# Fitting a nanobody to a helix and loops on a bacterial glutathione peroxidase

This site on the glutathione peroxidase of Bacteriovorax stolpii posed a problem of mixed chemistry. Aromatic and aliphatic side chains sat among lysines on a helical stretch, while nearby loops set further aromatic rings beside glutamates. A binder had to cover the nonpolar surface without stranding those charges away from water. All structures and binding outcomes described here were predicted by computation, and none was measured in a laboratory.

Target sequence: MKGDIYQFELNNQDHEKFSLEEYRGKTFMIVNVTSDCTMTYQDKKLEKLYQKYKDQGLHILAIPSSNFNTVSGQNLKHYSFPVAEEVSVRGKNQHPLYDYLTHEAPEAVEQFYSIAKKAFIAQKMDEGMVTDVLWNYEKFLIGKDGEIIQRFSSEIEPDDSRIARAIEGQILF

Starting nanobody: EVQLVESGGGLVQAGGSLRLSCVASGIITSNNLLAWYRQPPGNERDWVATIWRGNTVYADSVKGRFTVSRDNAKNTLYLQMNSLEPEDTATYYCWDQNRSIWGQGTLVTVSS

Backbone model:
Amino acid sequence: MKGDIYQFELNNQDHEKFSLEEYRGKTFMIVNVTSDCTMTYQDKKLEKLYQKYKDQGLHILAIPSSNFNTVSGQNLKHYSFPVAEEVSVRGKNQHPLYDYLTHEAPEAVEQFYSIAKKAFIAQKMDEGMVTDVLWNYEKFLIGKDGEIIQRFSSEIEPDDSRIARAIEGQILF
Amino acid sequence: EVQLVESGGGLVQAGGSLRLSCVASGIITSNNLLAWYRQPPGNERDWVATIWRGNTVYADSVKGRFTVSRDNAKNTLYLQMNSLEPEDTATYYCWDQNRSIWGQGTLVTVSS
């Protein structure tokens, strides 16, 4: 459903509401993130990805979540791209944006070793579906018309050539 | 940089048991999603078992025979393998999802 993504609202870090309408006509990537110190390996890579493509029109929106860690994430990481207020990305209190994203893009590009995580979390965490967000650092690339171009599993890191190719397909024209 | 090191592999007769260890050089907690994989000779690496927050899941081929556990005080993941079959012959690897790292592997050979 093209164009429906822009109706969704989030809060920023100052608890002020904003709409994804701000991204209309832009290529942007939505990434769920965490403050858990054992899960920091993608942060520098995300920043490098943004720096590489920002001047060509890539935007990134980071959305914090504590669904996959037990530590309340009060001290969020700082990026040069926007960070929203924390939401739940799966389960009973899932934010409507993530309900939309996972229904429109139920399958992600993944690695062979994603199966251990998929089987476990779907069976044990919250009666959620295997198509819900399964870990930190899932990425949804959104095209200029609001279409979800590609969902990437957490194991597909920001420096993976498949992410670069997907982004370049959206911004080089 | 944190490393994972597996040990405890070797040659064992069918029906036997082995216990594998995977020691991390850094801190692991119950929030670390840890897994065992195995790569049979000439084949792709297959999932074996996962542990996260004290809960475990297993591949169908090893249910009832293998048990994964952890000792966070020792930064160690274990795999207890009982009733071993020749089809269990593989290099066994541990995986830490949180850090996206693999161990070097330990070879298990089960003779008939």
């Amino acid at each position: 459903m093209k164009g429906d993504i822009y109706q969704f609202e989030l809060n920023n870090q100052d608890h002020e509401k904003f709409s994804l309408e701000e991204y209309r006509g832009k290529t942007f990537m939505i990434v769920n993130v965490t403050s858990d110190c054992t899960m920091t390996y993608q942060d520098k890579k995300l920043e490098k990805l943004y720096q590489k493509y920002k001047d060509q029109g890539l935007h990134i929106l980071a959305i914090p979540s504590s669904n996959f860690n037990t530590v309340s994430g009060q001290n969020l990481k700082h990026y040069s791209f926007p960070v929203a207020e924390e939401v739940s990305v799966r389960g009973k209190n899932q934010h409507p944006l993530y309900d939309y994203l996972t229904h429109e893009a139920p399958e992600a590009v993944e690695q062979f070793y994603s199966i251990a995580k998929k089987a476990f979390i779907a069976q044990k965490m919250d009666e959620g579906m295997v198509t819900d967000v399964l870990w930190n650092y899932e990425k949804f690339l959104i095209g200029k018309d609001g279409e979800i171009i590609q969902r990437f599993s957490s194991e597909i890191e920001p420096d993976d050539s498949r992410i670069a190719r997907a982004i370049e397909g959206q911004i080089l024209f | 940089e944190v490393q994972l090191v597996e040990s405890g592999g070797g040659l064992v007769q069918a029906g036997g048991s082995l216990r594998l260890s995977c020691v991390a050089s850094g801190i692991i907690t119950s929030n670390n999603l840890l897994a065992w994989y195995r790569q049979p000779p000439g084949n792709e690496r297959d999932w074996v078992a996962t542990i996260w927050r004290g809960n475990t899941v297993y591949a169908d081929s090893v249910k009832g025979r293998f048990t994964v556990s952890r000792d966070n005080a020792k930064n160690t993941l274990y795999l207890q393998m009982n009733s071993l079959e020749p089809e269990d012959t593989a290099t066994y690897y541990c995986w830490d999802q949180n850090r996206s790292i693999w161990g070097q592997g330990t070879l298990v050979t089960v003779s008939s």

Residues are numbered sequentially along each chain, without an antibody numbering scheme, and all edits were made in the binder. The starting design served as the first lead. Its CDR2 gathered around the target's Phe120, its CDR3 reached the target's Tyr41, Trp135, Glu155 and Glu157, and its framework lay against the target's Phe112, Tyr113 and Ala116.

## Round 1: Leu33Ile/Thr50Ile

Following Leu33Ile/Thr50Ile, the target was predicted to be bound far worse than by the current lead. The binder's Leu33, in CDR1, had rested on the target's Lys117 and Trp135. Its Thr50, in CDR2, had touched the target's Phe120 and hydrogen-bonded to the backbone of Ala116. The edits moved a branch point and removed a hydroxyl, but the variant had no reliable pose to show which mattered.

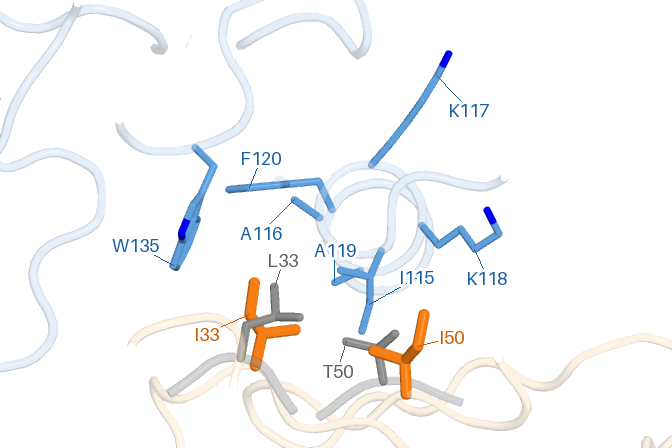
Leu33Ile/Thr50Ile near the target's Ala116, Lys117, Phe120 and Trp135, with old side chains in gray, new ones in orange and target residues in blue. Throughout, dashed lines are the polar contacts of just the one model drawn; the text follows the consensus of the predictions, so the two can differ.

## Round 2: Thr50Ser

For the Thr50Ser variant, the computed strength of binding shrank. Serine still touched the target's Phe120 but lost the hydrogen bond to Ala116, despite retaining a hydroxyl. The pose shifted: the binder's Tyr37 traded its hydrogen bond to the target's Tyr113 backbone for one to Lys117, and its Leu33 moved from the target's Lys117 to Ile121. Threonine's methyl group may have helped fill the space beside the helix.

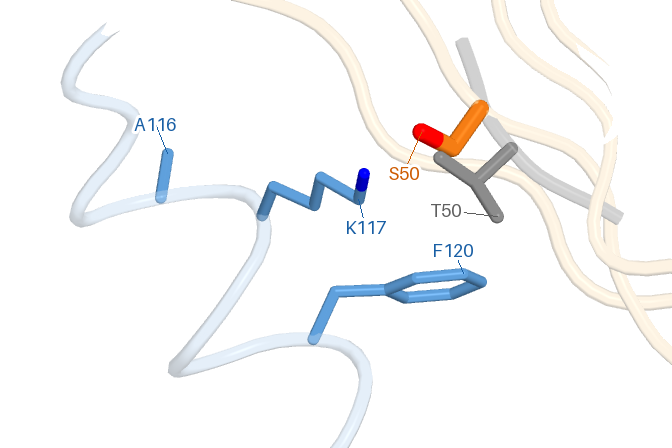
Thr50Ser beside the target's Ala116, Lys117 and Phe120.

## Round 3: Thr50Glu/Ser100Leu

Following Thr50Glu/Ser100Leu, the modelled complex showed impaired binding. In a shifted pose, the binder's Glu50 gave up the hydrogen bond to the target's Ala116, stayed on Phe120 and formed a salt bridge with Lys117. In CDR3, Ser100 had touched the target's Tyr41 and hydrogen-bonded to Glu157, whereas leucine reached only Gln42. The new salt bridge may have been too little to repay those losses and the cost of partly burying a carboxylate.

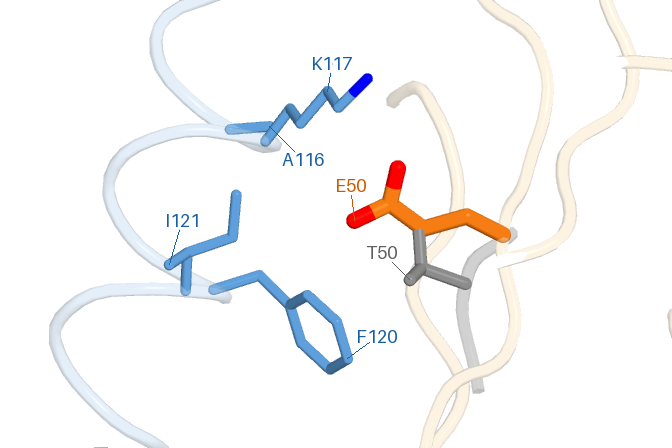
Thr50Glu with the target's Ala116, Lys117, Phe120 and Ile121.

## Round 4: Leu33Pro/Arg53Ile

The Leu33Pro/Arg53Ile variant brought a large loss in predicted affinity. The binder's Arg53, in CDR2, had hydrogen-bonded to the backbone of the target's Asn69, which an isoleucine side chain cannot do. Proline at position 33 offered less reach toward the target's Trp135 and would have constrained the CDR1 backbone. No trustworthy pose emerged, so either edit could have been responsible.

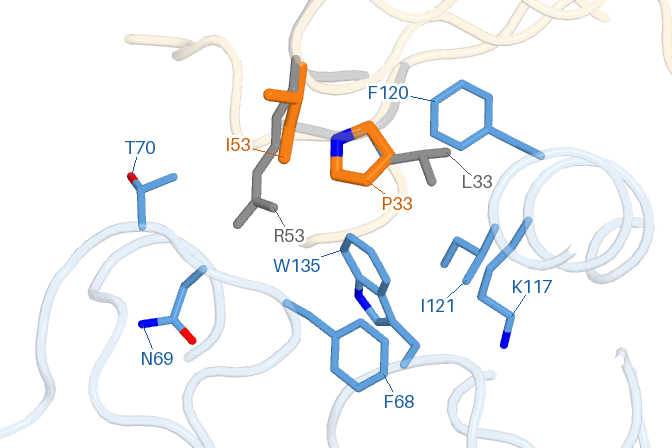
Leu33Pro/Arg53Ile laid onto the earlier design's pose, near the target's Asn69, Lys117 and Trp135.

## Round 5: Leu33Lys/Asn98Phe

In the Leu33Lys/Asn98Phe mutant, predicted target binding was greatly diminished, and the binder's placement was uncertain. Lysine put a positive charge where leucine had lain against the target's Lys117, a plausible source of repulsion. The binder's Asn98, in CDR3, had only grazed the target's Thr38, Met39, Tyr41 and Trp135, and there was no evidence that a phenyl ring could use that space.

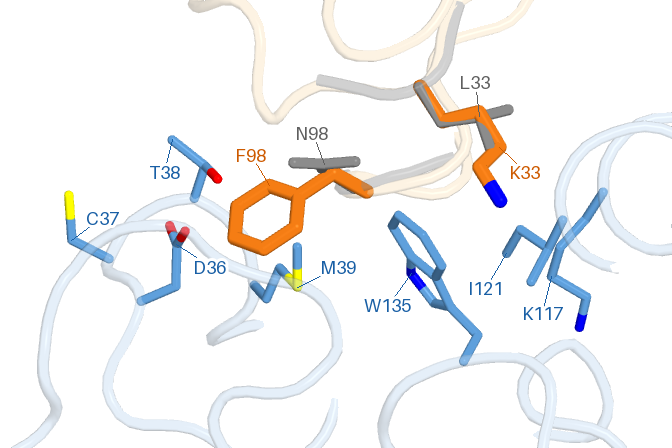
Leu33Lys/Asn98Phe laid onto the earlier design's pose, near the target's Thr38, Met39, Lys117 and Trp135.

## Round 6: Leu33Val

Following Leu33Val, the target was expected to be bound far worse than by the current lead. This edit alone left the complex without a dependable pose. Valine is nonpolar like leucine, but shorter and branched next to the backbone. Binder position 33 therefore seemed to need reach and shape as well as hydrophobicity to meet the target around Lys117 and Trp135.

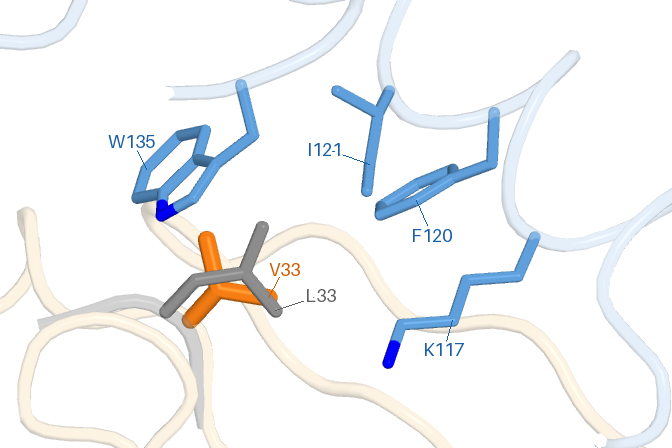
Leu33Val among the target's Lys117, Phe120, Ile121 and Trp135.

## Round 7: Asn98Gln/Ser100Arg

For the Asn98Gln/Ser100Arg variant, the predicted strength of binding fell sharply. Glutamine lengthened a binder side chain that had made only glancing contact, while arginine replaced the serine that hydrogen-bonded to the target's Glu157. A positive charge might have suited the target's Glu155 and Glu157, but no credible pose supported such a pairing, and the contacts left the loss unexplained.

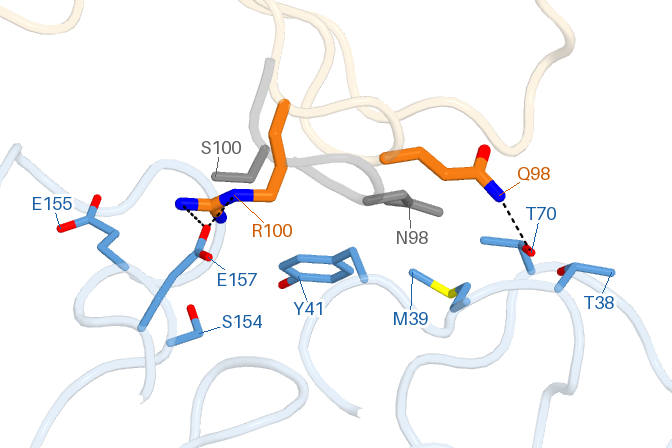
Asn98Gln/Ser100Arg near the target's Met39, Tyr41, Glu155 and Glu157.

## Round 8: Asn55Ala

Following Asn55Ala, the modelled complex showed essentially unchanged binding. At this CDR2 position, alanine touched the target's Phe120 as asparagine had, suggesting that the amide added little. The binder's Tyr37 lost contact with the target's Ala116, and its Trp52 with the target's Phe68, at no evident cost. The starting design remained the current lead.

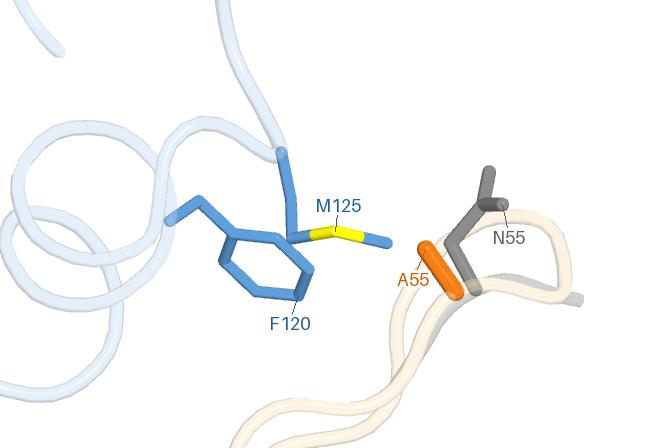
Asn55Ala beside the target's Phe120 and Met125.

## Round 9: Leu33Lys/Val57Glu

The Leu33Lys/Val57Glu variant gave a steep loss in predicted affinity and no convincing pose. The binder's Val57, in CDR2, had rested on the target's Phe120 and Lys124. Glutamate could in principle have paired with that lysine, though at the expense of nonpolar contact with the ring. Because Leu33Lys was again present, the result said little about position 57 itself.

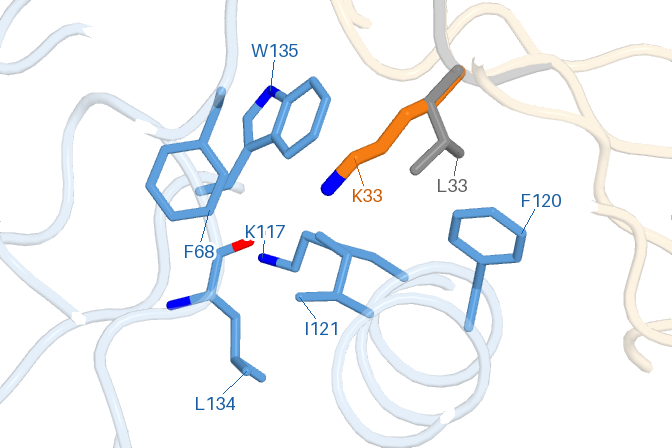
Leu33Lys laid onto the earlier design's pose, near the target's Lys117, Phe120, Ile121 and Trp135.

## Round 10: Asn55Tyr/Asn98His

In the Asn55Tyr/Asn98His mutant, computed target binding was severely diminished. Both edits replaced a small amide with a ring, one against the target's Phe120 and the other near its Met39 and Trp135. Crowding was possible at either place, but the pose was too uncertain to confirm it.

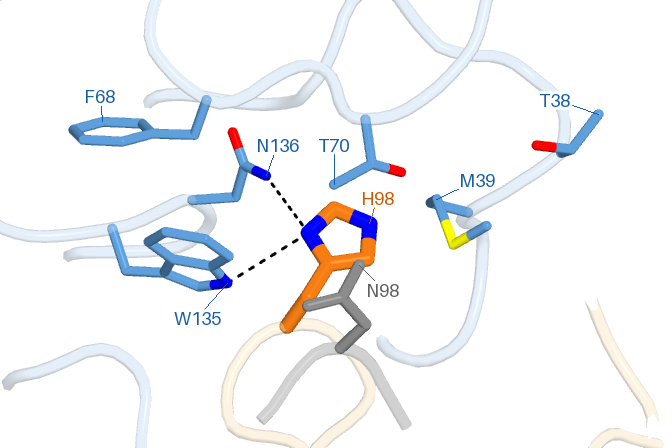
Asn98His near the target's Thr38, Met39 and Trp135.

## Round 11: Asn31Gln/Asn98Ile

Following Asn31Gln/Asn98Ile, the target was predicted to be bound much worse than by the current lead. The binder's Asn31, in CDR1, had touched the target's Asn69 and Thr70. Glutamine lengthened that side chain, while isoleucine made position 98 branched and nonpolar. Again a variant lacking Asn98 found no secure pose, hinting that this residue mattered more than its light contacts implied, perhaps by shaping CDR3.

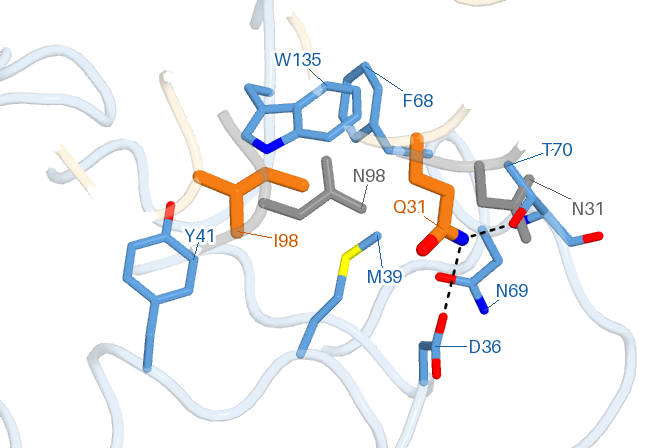
Asn31Gln/Asn98Ile near the target's Met39, Asn69, Thr70 and Trp135.

## Round 12: Asn55Asp

For the Asn55Asp variant, the computed strength of binding grew. Aspartate kept the contact with the target's Phe120, reached Lys124 and formed a salt bridge with it. Since alanine here had made little difference, the added charge was the likely benefit.

The pose shifted much as in round 2, with the binder's Leu33 meeting the target's Ile121 and its Tyr37 hydrogen-bonding to the target's Lys117. The binder's Thr50 no longer bonded to the target's Ala116, so neither that bond nor the shift alone decided the outcome. Asn55Asp was carried forward in the current lead.

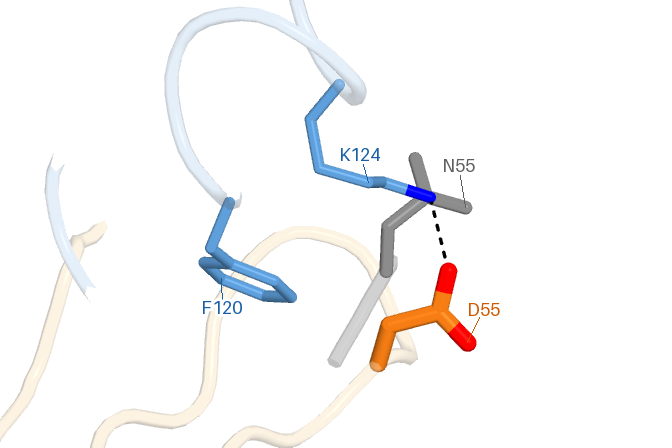
Asn55Asp with the target's Phe120 and Lys124.

## Round 13: Trp52Met/Ser100Trp

Following Trp52Met/Ser100Trp, the modelled complex showed improved binding. In CDR2, methionine retained tryptophan's contacts with the target's Phe120, Lys124 and Met125 but released Ile121 and Trp135. The binder's new Trp100 kept the Tyr41 contact and Glu157 hydrogen bond while spreading onto the target's Trp135, Ser154 and Glu155. An indole offers both a broad face and a hydrogen-bond donor, which plausibly suited this aromatic and acidic patch, although neither edit was tested alone.

Elsewhere, the binder's Asn98 settled onto the target's Trp135 as Leu33 left it, and its Arg53 hydrogen-bonded to the target's Lys124 backbone. Both edits joined the current lead.

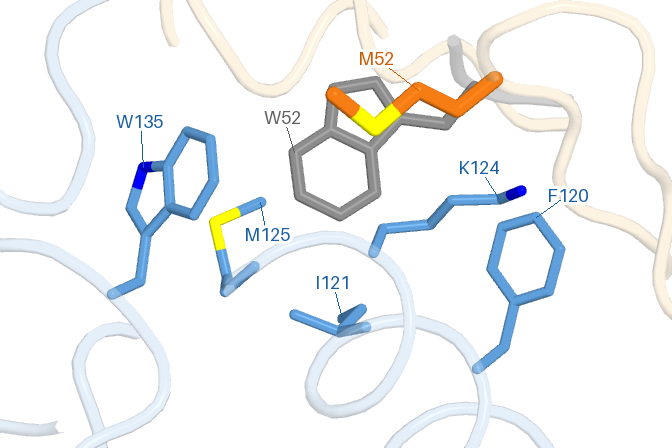
Trp52Met among the target's Phe120, Ile121, Lys124, Met125 and Trp135.

## Round 14: Thr50Asn/Asn98Gly

The Thr50Asn/Asn98Gly variant produced a large loss in predicted affinity, and its pose could not be trusted. Asparagine put a polar amide where the binder's Thr50 had met the target's Phe120. Glycine removed the side chain resting on the target's Trp135 and may have loosened CDR3. The two effects could not be separated, and the current lead stood.

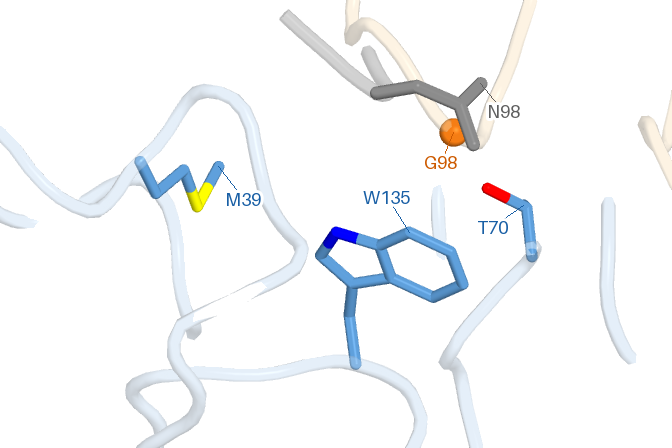
Asn98Gly near the target's Met39, Thr70 and Trp135.

## Round 15: Leu33Phe/Arg53Asp

In the Leu33Phe/Arg53Asp mutant, predicted target binding was enhanced. The binder's Leu33 had by now touched only the target's Ile121, whereas phenylalanine reached Phe120, Ile121, Lys124, Met125 and Trp135. It may have filled room left by Trp52Met, and the binder's Met52 in turn lost contact with the target's Met125.

The binder's Asp53 gave up arginine's backbone hydrogen bond and only brushed the target's Lys124. The ring's broader packing seemed the likelier source of the gain, but exchanging a positive charge for a negative one near that lysine could also have helped. Both edits were kept.

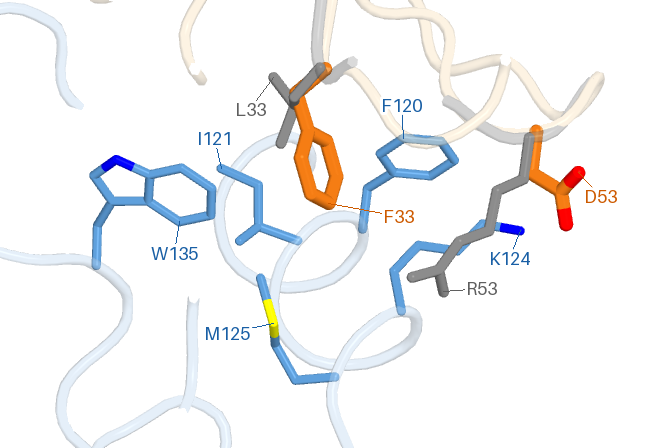
Leu33Phe/Arg53Asp with the target's Phe120, Ile121, Lys124, Met125 and Trp135.

## The final design

The best design carried Leu33Phe/Trp52Met/Arg53Asp/Asn55Asp/Ser100Trp. It was predicted to bind far better than the starting nanobody, with a confidently modelled interface.

Final nanobody: EVQLVESGGGLVQAGGSLRLSCVASGIITSNNFLAWYRQPPGNERDWVATIMDGDTVYADSVKGRFTVSRDNAKNTLYLQMNSLEPEDTATYYCWDQNRWIWGQGTLVTVSS

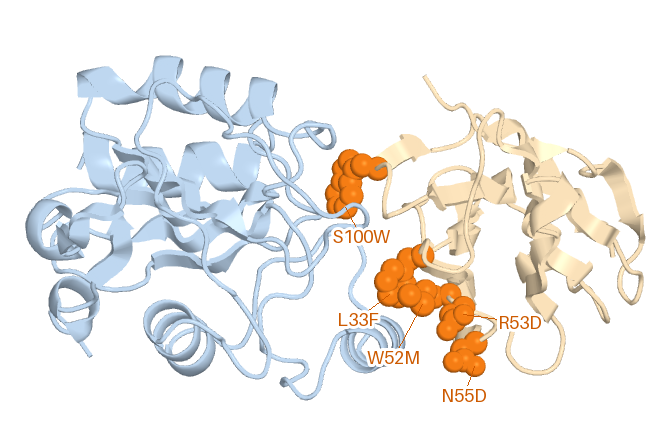
The whole final complex, with the target in pale blue, the binder in pale orange and side chains that differ from the start as orange spheres.

## What this target wants from a binder

The predictions favored broad nonpolar coverage of the target's Phe120, Ile121, Met125 and Trp135. Phenylalanine at binder position 33 spanned that surface, with Thr50, a flexible Met52 and Val57 also meeting Phe120. They favored aspartate at binder position 55, paired with the target's Lys124, and this was the only gain traced to a single edit. At binder position 100 they favored tryptophan, which covered the target's Tyr41 and Trp135 while hydrogen-bonding to Glu157. Phe33, Met52, Asp53 and Trp100 were supported only in combination.

The unedited framework completed the interface: the binder's Tyr37, Arg45 and Trp102 met the target's Phe112, while its Tyr37 and Trp47 engaged the target's Lys117.

The predictions disfavored valine at binder position 33 and, less directly, isoleucine, proline or lysine there. They also favored leaving the binder's Thr50 and Asn98 alone, since every variant that changed either fared worse, although Asn98 was never edited by itself. A nearby opposite charge was not sufficient reason for an edit: variants with Glu50, Glu57 or Arg100, each accompanied by another change, all lost predicted affinity, whereas the salt bridge that helped was added with the Phe120 contact intact.